Engineer: The target is a DUF5678 domain-containing protein from Cyanophyceae: MTDSISQEQAQEMLRWLNKNRDTVLDLYKNQYIAYNEKGVIAHGENLQNVLEEANTTNQEFVIYLVPSCRYSIQILPIQV

The starting design is a nanobody: EVQLVESGGGLVQAGGSLRLSCVASGIGADLLQMAWYRQPPGNERDWVATIIEDYTRYADSVKGRFTVSRDNAKNTLYLQMNSLEPEDTATYYCWDANRDIWGQGTLVTVSS

Modelled complex:
């Protein structure tokens, strides 16, 4: 598990999340998701279960805890 | 709305320690999902550590030497850096993953 993701891959994952925040909020409110640039590969309310499920896929991923509501700012600046 | 301000950087000898702070202010600041990044001189910004509630993850280059923590009463994120090496020289930034906002950075210089 858990090799470092590349900095380029980290940027693509951040861009995916920013593009998909509304969809993720609608589907996974108050859940952890494991996701990468292709989408969500595991989700659930228990972080350990999400990590275990995501690790079975042999994909690189990051964890995000989906908030209960959208933060109000709609500006999505391009980052590093 | 929410602003992040890092502090605690400075000049330190190799083998030394520093603790960085990231103070969040503004309506709705909560520090639930935060990360530290660093930008070495002349290089791209690299990921250092992530904290989501009690879950932490570290880049291999800092694991065992750096510790991220949070004090919710003070809306402050900390990065405790021990056993500093010249390679740790960089501007360090905190990042709020929910809001996609960055602090202004604090410079750490580790001399050999």

How does it sit?

Analyst: Every structure here, and every gain, loss or tie, is computed rather than measured. Numbering is sequential along each chain, with no antibody scheme. In the binder's CDR2 loop, I52 rests on target I63, E53 hydrogen-bonds to target Y32, and Y55 lies against target L47 and L51. Q33 in CDR1 meets target Y64 and L65, while CDR3 reaches target L14, R21 and Y71.

Engineer: What happens if the binder takes I52F and W95P?

Analyst: The pair is predicted to diminish binding. I52 and W95 originally touch target I63 and L14, respectively, and the mutant has no reliable placement. Extra bulk or a proline-constrained backbone could be responsible.

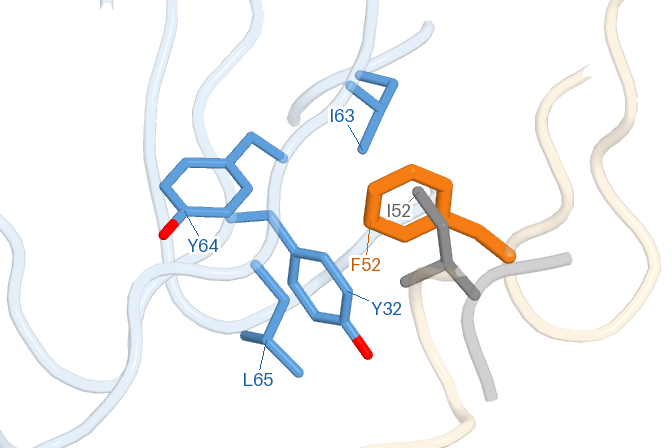
I52F near target Y32, I63, Y64 and L65, with the old side chain gray, the new one orange and target residues blue. Each close-up shows one of several predicted models, with close polar atoms joined by dashes; some don't hold up in repeat predictions, and the text doesn't count them.

Engineer: And R57T with R99L?

Analyst: This is also predicted to diminish binding, so the start remains the current lead. R57 grazes target T2, D3 and F61, and R99 leans on target Y71. The mutant's position is too uncertain to show which change matters.

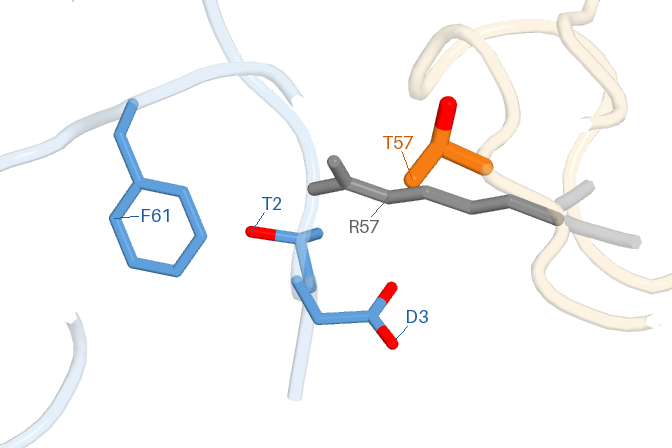
R57T beside target T2, D3 and F61.

Engineer: What about N98S in CDR3?

Analyst: It is predicted to boost binding and becomes the current lead. Serine gives up asparagine's hydrogen bonds to target Y64 and Y71, and the binder shifts. Contacts with target L14 and R21 go, but binder I52 gains target Y32, E53 replaces Y55 against target L47, and Y58 pairs its backbone with target D3. The benefit probably comes from this reseating.

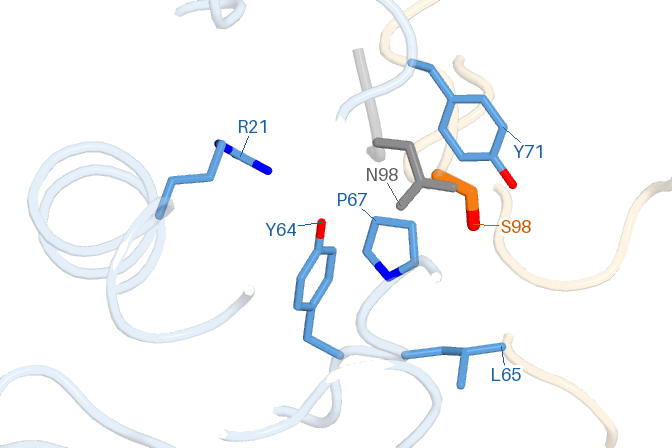
N98S with target R21, Y64, L65, P67 and Y71.

Engineer: Suppose we add R57K and A59V in CDR2.

Analyst: Together they are predicted to boost binding, and both carry forward. Lysine keeps arginine's hydrogen bond to the target F61 backbone and adds packing on target S4 and V62, though the salt bridge to target E60 disappears. Valine settles against target Q7, which alanine only brushes. Either closer fit could contribute.

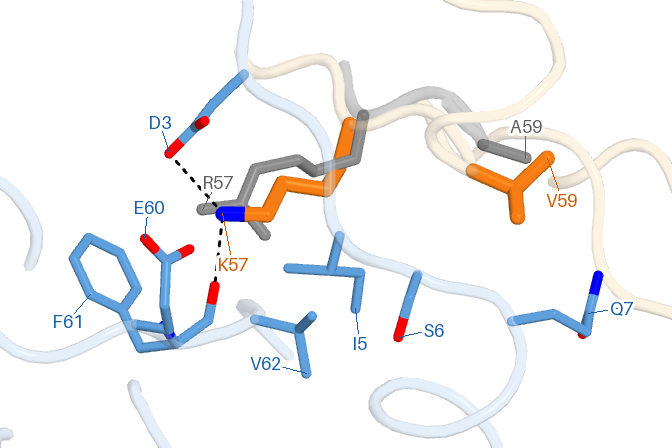
R57K and A59V among target D3, Q7, E60, F61 and V62.

Engineer: How do I52V and Y58R fare?

Analyst: They are predicted to boost binding and join the current lead. Their own contacts don't explain it: position 52 still touches target Y32 and I63, and 58 still pairs its backbone with target D3 and I5. The effect may be indirect, since binder Y55 gains a hydrogen bond to the target F61 backbone, and K57 a salt bridge to target E60.

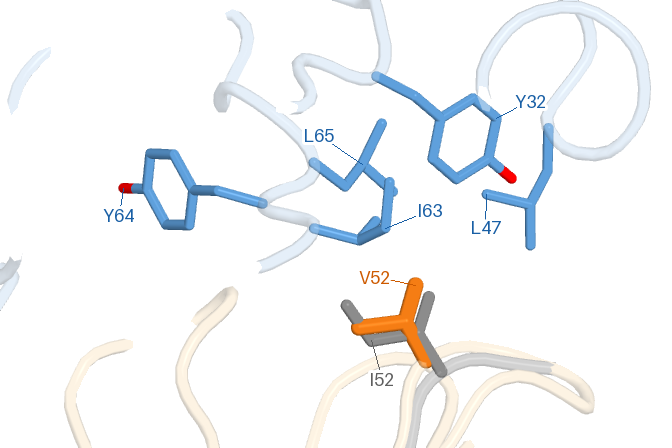
I52V near target Y32, L47 and I63.

Engineer: Back in CDR3, what about A97Q with D100L?

Analyst: A boost in binding is predicted, and both are kept. Glutamine lies against target Y64, whereas alanine only skims target Q74. Leucine retains aspartate's contact with that Q74 and adds target Y71, whose ring plausibly suits a nonpolar neighbor.

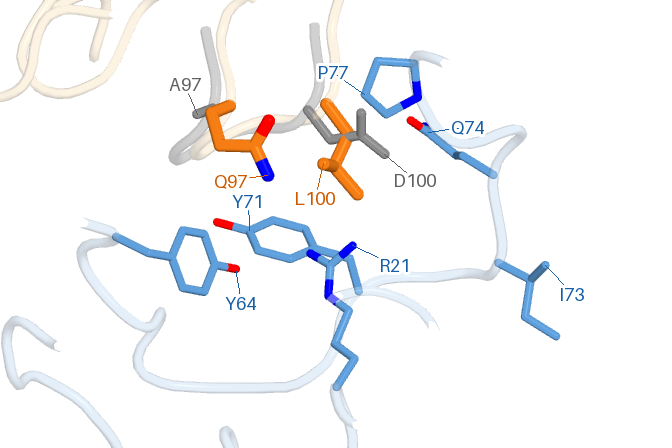
A97Q and D100L with target Y64, Y71 and Q74.

Engineer: And K57L with S98Q?

Analyst: Predicted binding holds steady, so the current lead stays. Leucine loses lysine's salt bridge and hydrogen bond but still lines target D3, S4 and I5, and adds target V62. Glutamine loses serine's backbone hydrogen bond to target Y71. Packing at 57 may therefore matter more than charge.

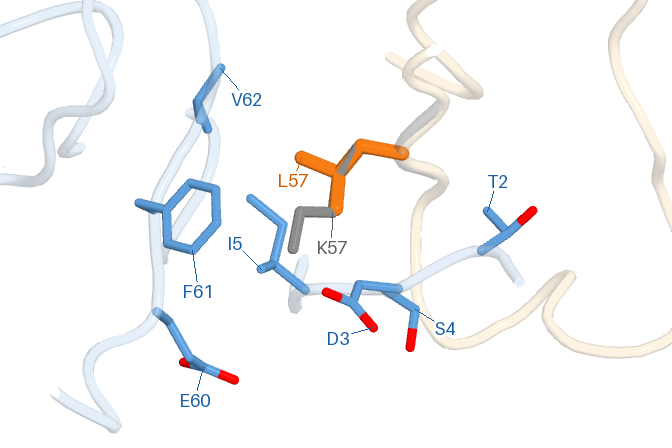
K57L alongside target D3, S4, I5, E60 and V62.

Engineer: What does L100Y do?

Analyst: It is predicted to leave binding about the same and isn't adopted. Tyrosine keeps target Y71, trades target Q74 for I75, and hydrogen-bonds to target Y64. An extra hydrogen bond need not bring a net gain.

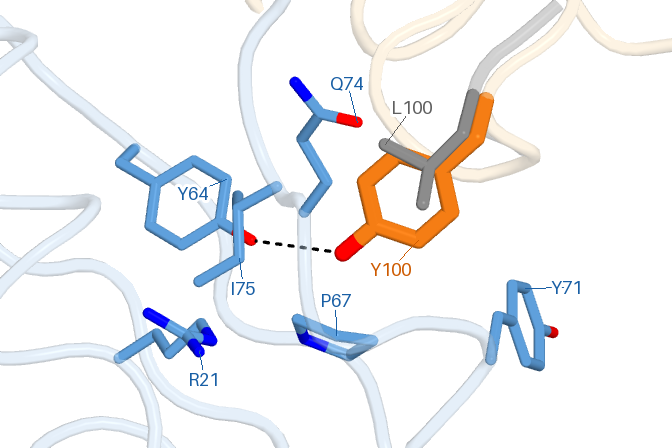
L100Y amid target Y64, Y71, Q74 and I75.

Engineer: How about V52G and E53W?

Analyst: That mutant is predicted to diminish binding sharply. In the current lead, both positions touch target Y32, with valine also on target I63 and glutamate on target L47. No dependable arrangement emerges for the mutant; glycine may leave a gap, or tryptophan may crowd the patch.

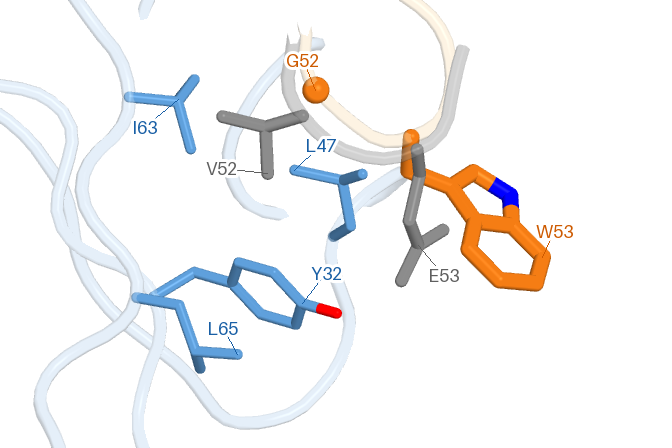
V52G and E53W near target Y32, L47 and I63.

Engineer: What if K57R and R58Y restore the original residues there?

Analyst: Reverting them is predicted to diminish binding. Arginine keeps the salt bridge to target E60 and adds hydrogen bonds, but lacks lysine's packing on target S4 and I5. Position 58 keeps its backbone bond to target I5 and loses the one to D3. These losses may outweigh the additions, which include a salt bridge from binder K63 to target D3.

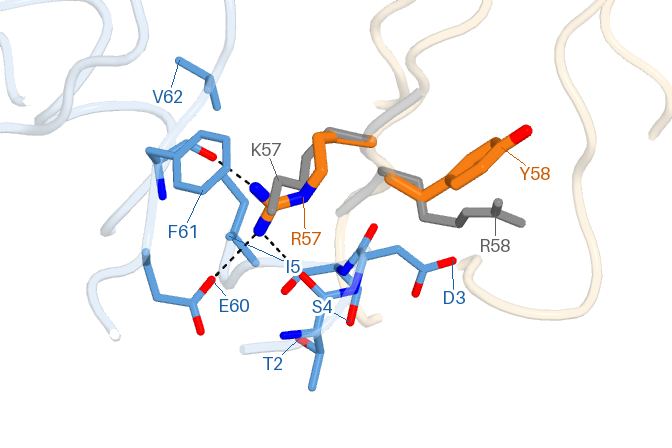
K57R and R58Y beside target D3, S4, I5 and E60.

Engineer: And K57G with Q97A?

Analyst: They are predicted to diminish binding greatly. Glycine surrenders lysine's packing and polar bonds, scarcely reaching target D3, while alanine lets go of target Y64. Binder W47 and Y55 also lose hydrogen bonds, so the damage seems to spread beyond the shortened side chains.

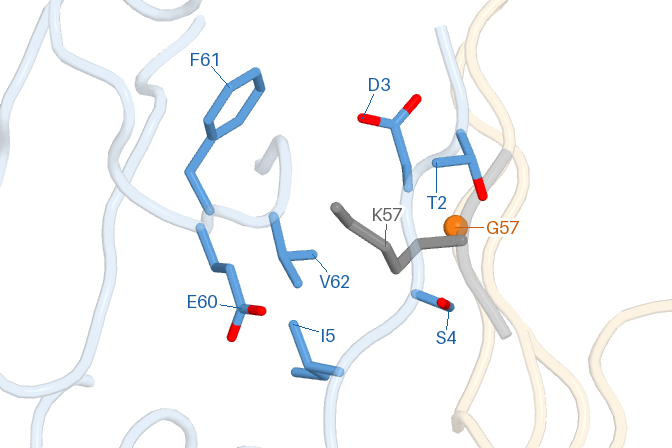
K57G with target D3, S4, I5, E60 and F61.

Engineer: What comes of V52A and R58K?

Analyst: Predicted binding is much diminished. Alanine loses valine's hold on target Y32 and I63, whereas lysine preserves the backbone pairing at 58 and adds contact with target S4. That suggests underfilling at 52, although neither change is isolated.

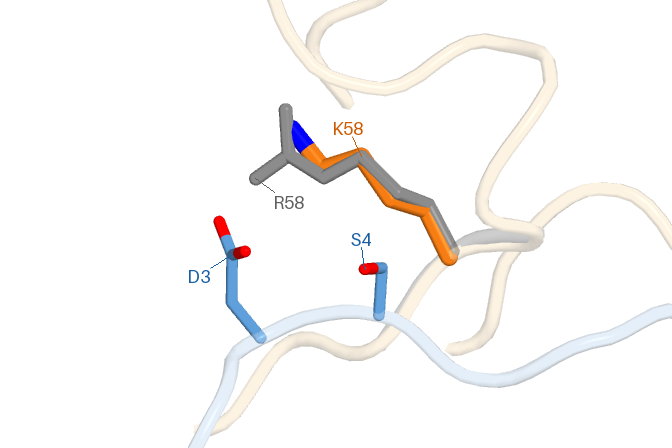
R58K next to target D3 and S4.

Engineer: Does Q97V make a difference?

Analyst: Binding is predicted to be essentially unchanged, and glutamine stays. Both side chains rest on target Y64, so the amide appears dispensable.

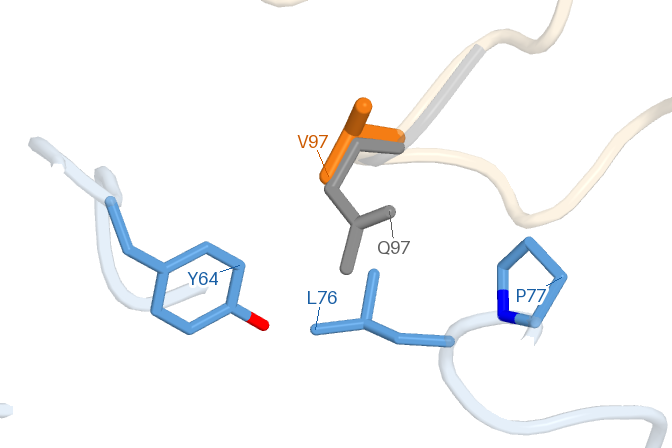
Q97V near target Y64, L76 and P77.

Engineer: What about V52I with Y55K?

Analyst: This pair is predicted to diminish binding severely. Isoleucine touches the same residues as valine. Lysine keeps target L51 but loses tyrosine's contact with target I63 and its bond to the target F61 backbone. Binder K57 also loses its salt bridge. The missing ring is the likelier cause.

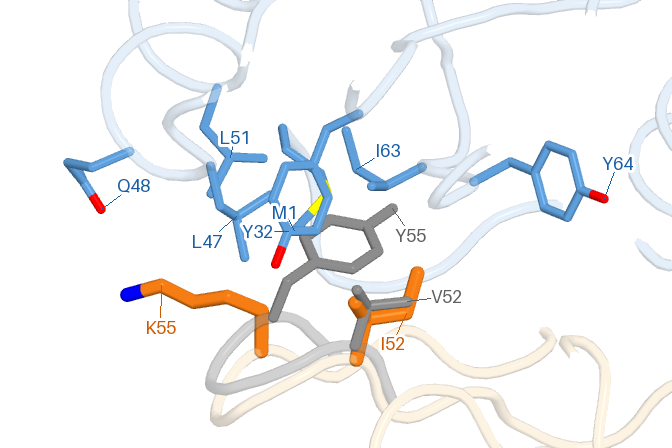
V52I and Y55K among target Y32, L47, L51 and I63.

Engineer: And E53D alone?

Analyst: The predicted effect is neutral, so glutamate remains. The shorter aspartate still meets target L47 but neither touches nor hydrogen-bonds to target Y32, suggesting that link contributes little.

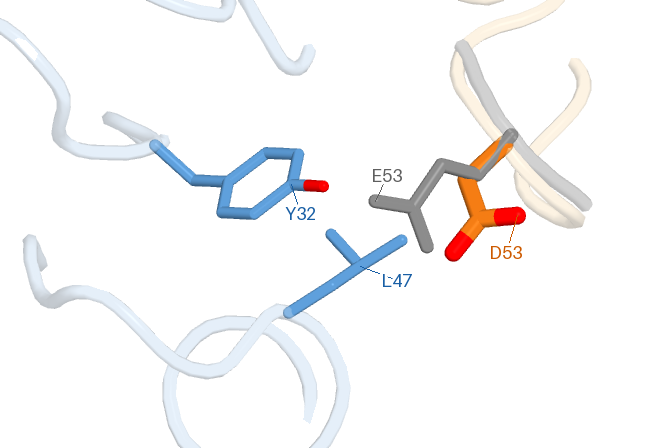
E53D beside target Y32 and L47.

Engineer: How does Y55N with Q97R compare?

Analyst: It is predicted to diminish binding steeply. The changes replace the ring lying on target L51 and I63 and put a charge where glutamine meets target Y64. Either could hurt, and the mutant cannot be placed with confidence.

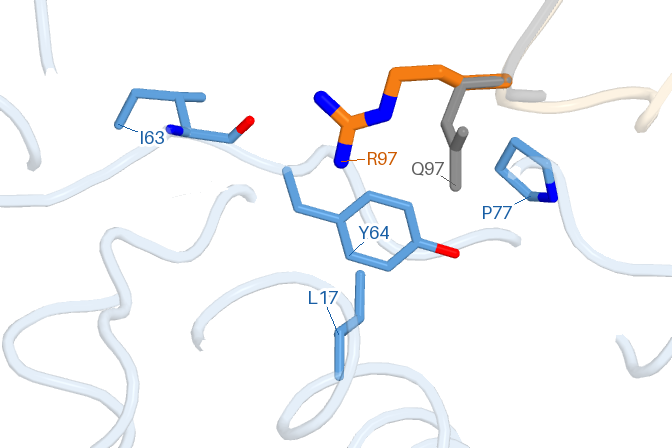
Q97R, laid onto the earlier design's pose, with target L17, I63, Y64 and P77.

Engineer: Suppose E53D is combined with Y55K.

Analyst: The combination is predicted to diminish binding heavily. Aspartate again keeps only target L47, and lysine only target L51. Since E53D alone is neutral, this points to Y55K: a flexible, charged chain probably covers the nonpolar patch less well than a ring.

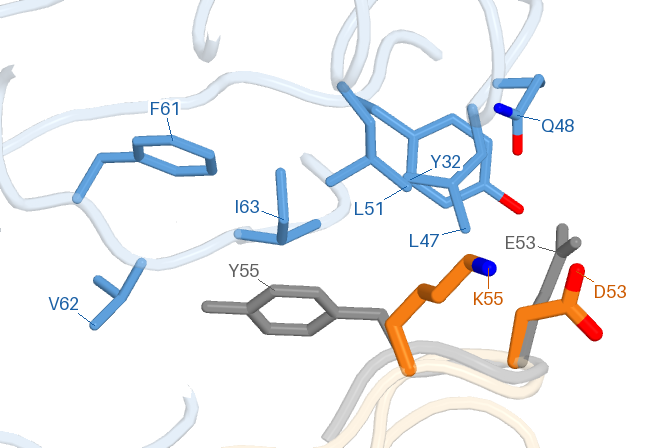
E53D and Y55K near target Y32, L47, L51 and I63.

Engineer: What about K57F and V59P?

Analyst: They are predicted to diminish binding by a wide margin. Phenylalanine abandons target D3, S4 and I5 for target F61, V62 and I63, while binder Y55 loses that I63 contact, perhaps through competition. Proline still touches target Q7 but may distort the neighboring backbone, where binder R58 loses its bond to target D3.

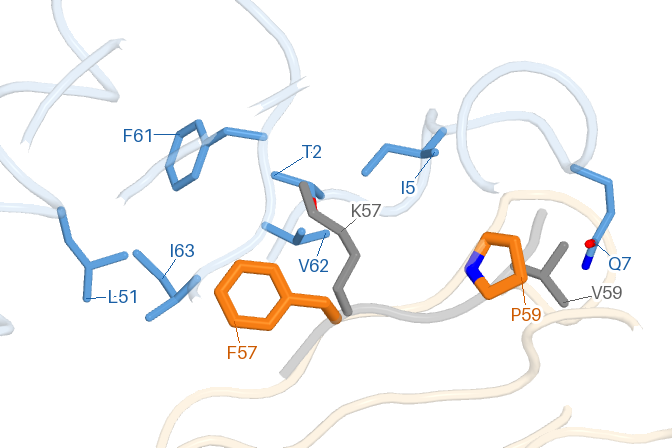
K57F and V59P with target I5, Q7, F61, V62 and I63.

Engineer: And Y55W?

Analyst: It is predicted to boost binding and becomes the current lead. Tryptophan forfeits tyrosine's hydrogen bond to the target F61 backbone, but keeps target L51 and I63 and adds V62. Its broader ring seems to span the nonpolar surface between the target's helix and strand better.

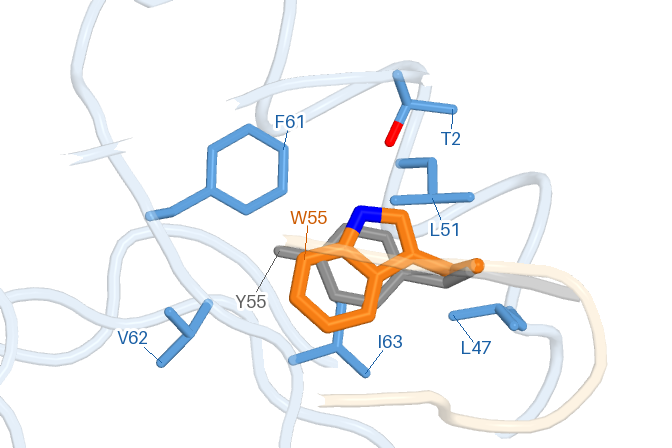
Y55W amid target L51, F61, V62 and I63.

Engineer: Which design is best overall?

Analyst: That mutant, carrying I52V, Y55W, R57K, Y58R, A59V, A97Q, N98S and D100L. Its interface is confidently modelled, and its predicted binding is far better than the start's: EVQLVESGGGLVQAGGSLRLSCVASGIGADLLQMAWYRQPPGNERDWVATIVEDWTKRVDSVKGRFTVSRDNAKNTLYLQMNSLEPEDTATYYCWDQSRLIWGQGTLVTVSS

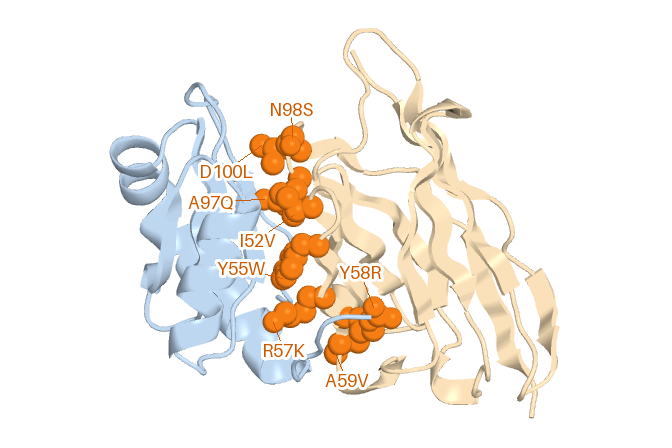
The whole final complex, target pale blue and binder pale orange, with side chains that differ from the start as orange spheres.

Engineer: So what does this target want from a binder?

Analyst: The predictions favor an interface built around CDR2. They prefer a large aromatic at 55 against target L51, V62 and I63, and valine at 52 against target Y32 and I63. Lysine or leucine at 57 can line the target's N-terminal stretch, with the backbone of 58 paired to target D3 and I5, and valine at 59 on target Q7. Of these preferences, only that at 55 rests on a single change.

There is more freedom elsewhere: either acid at 53, glutamine or valine at 97 against target Y64, and leucine or tyrosine at 100 against target Y71. Serine is favored over asparagine at 98. Judging from paired changes, the predictions discourage shrinking 52 to alanine or glycine, putting glycine or phenylalanine at 57 or proline at 59, and, most clearly, giving up the ring at 55.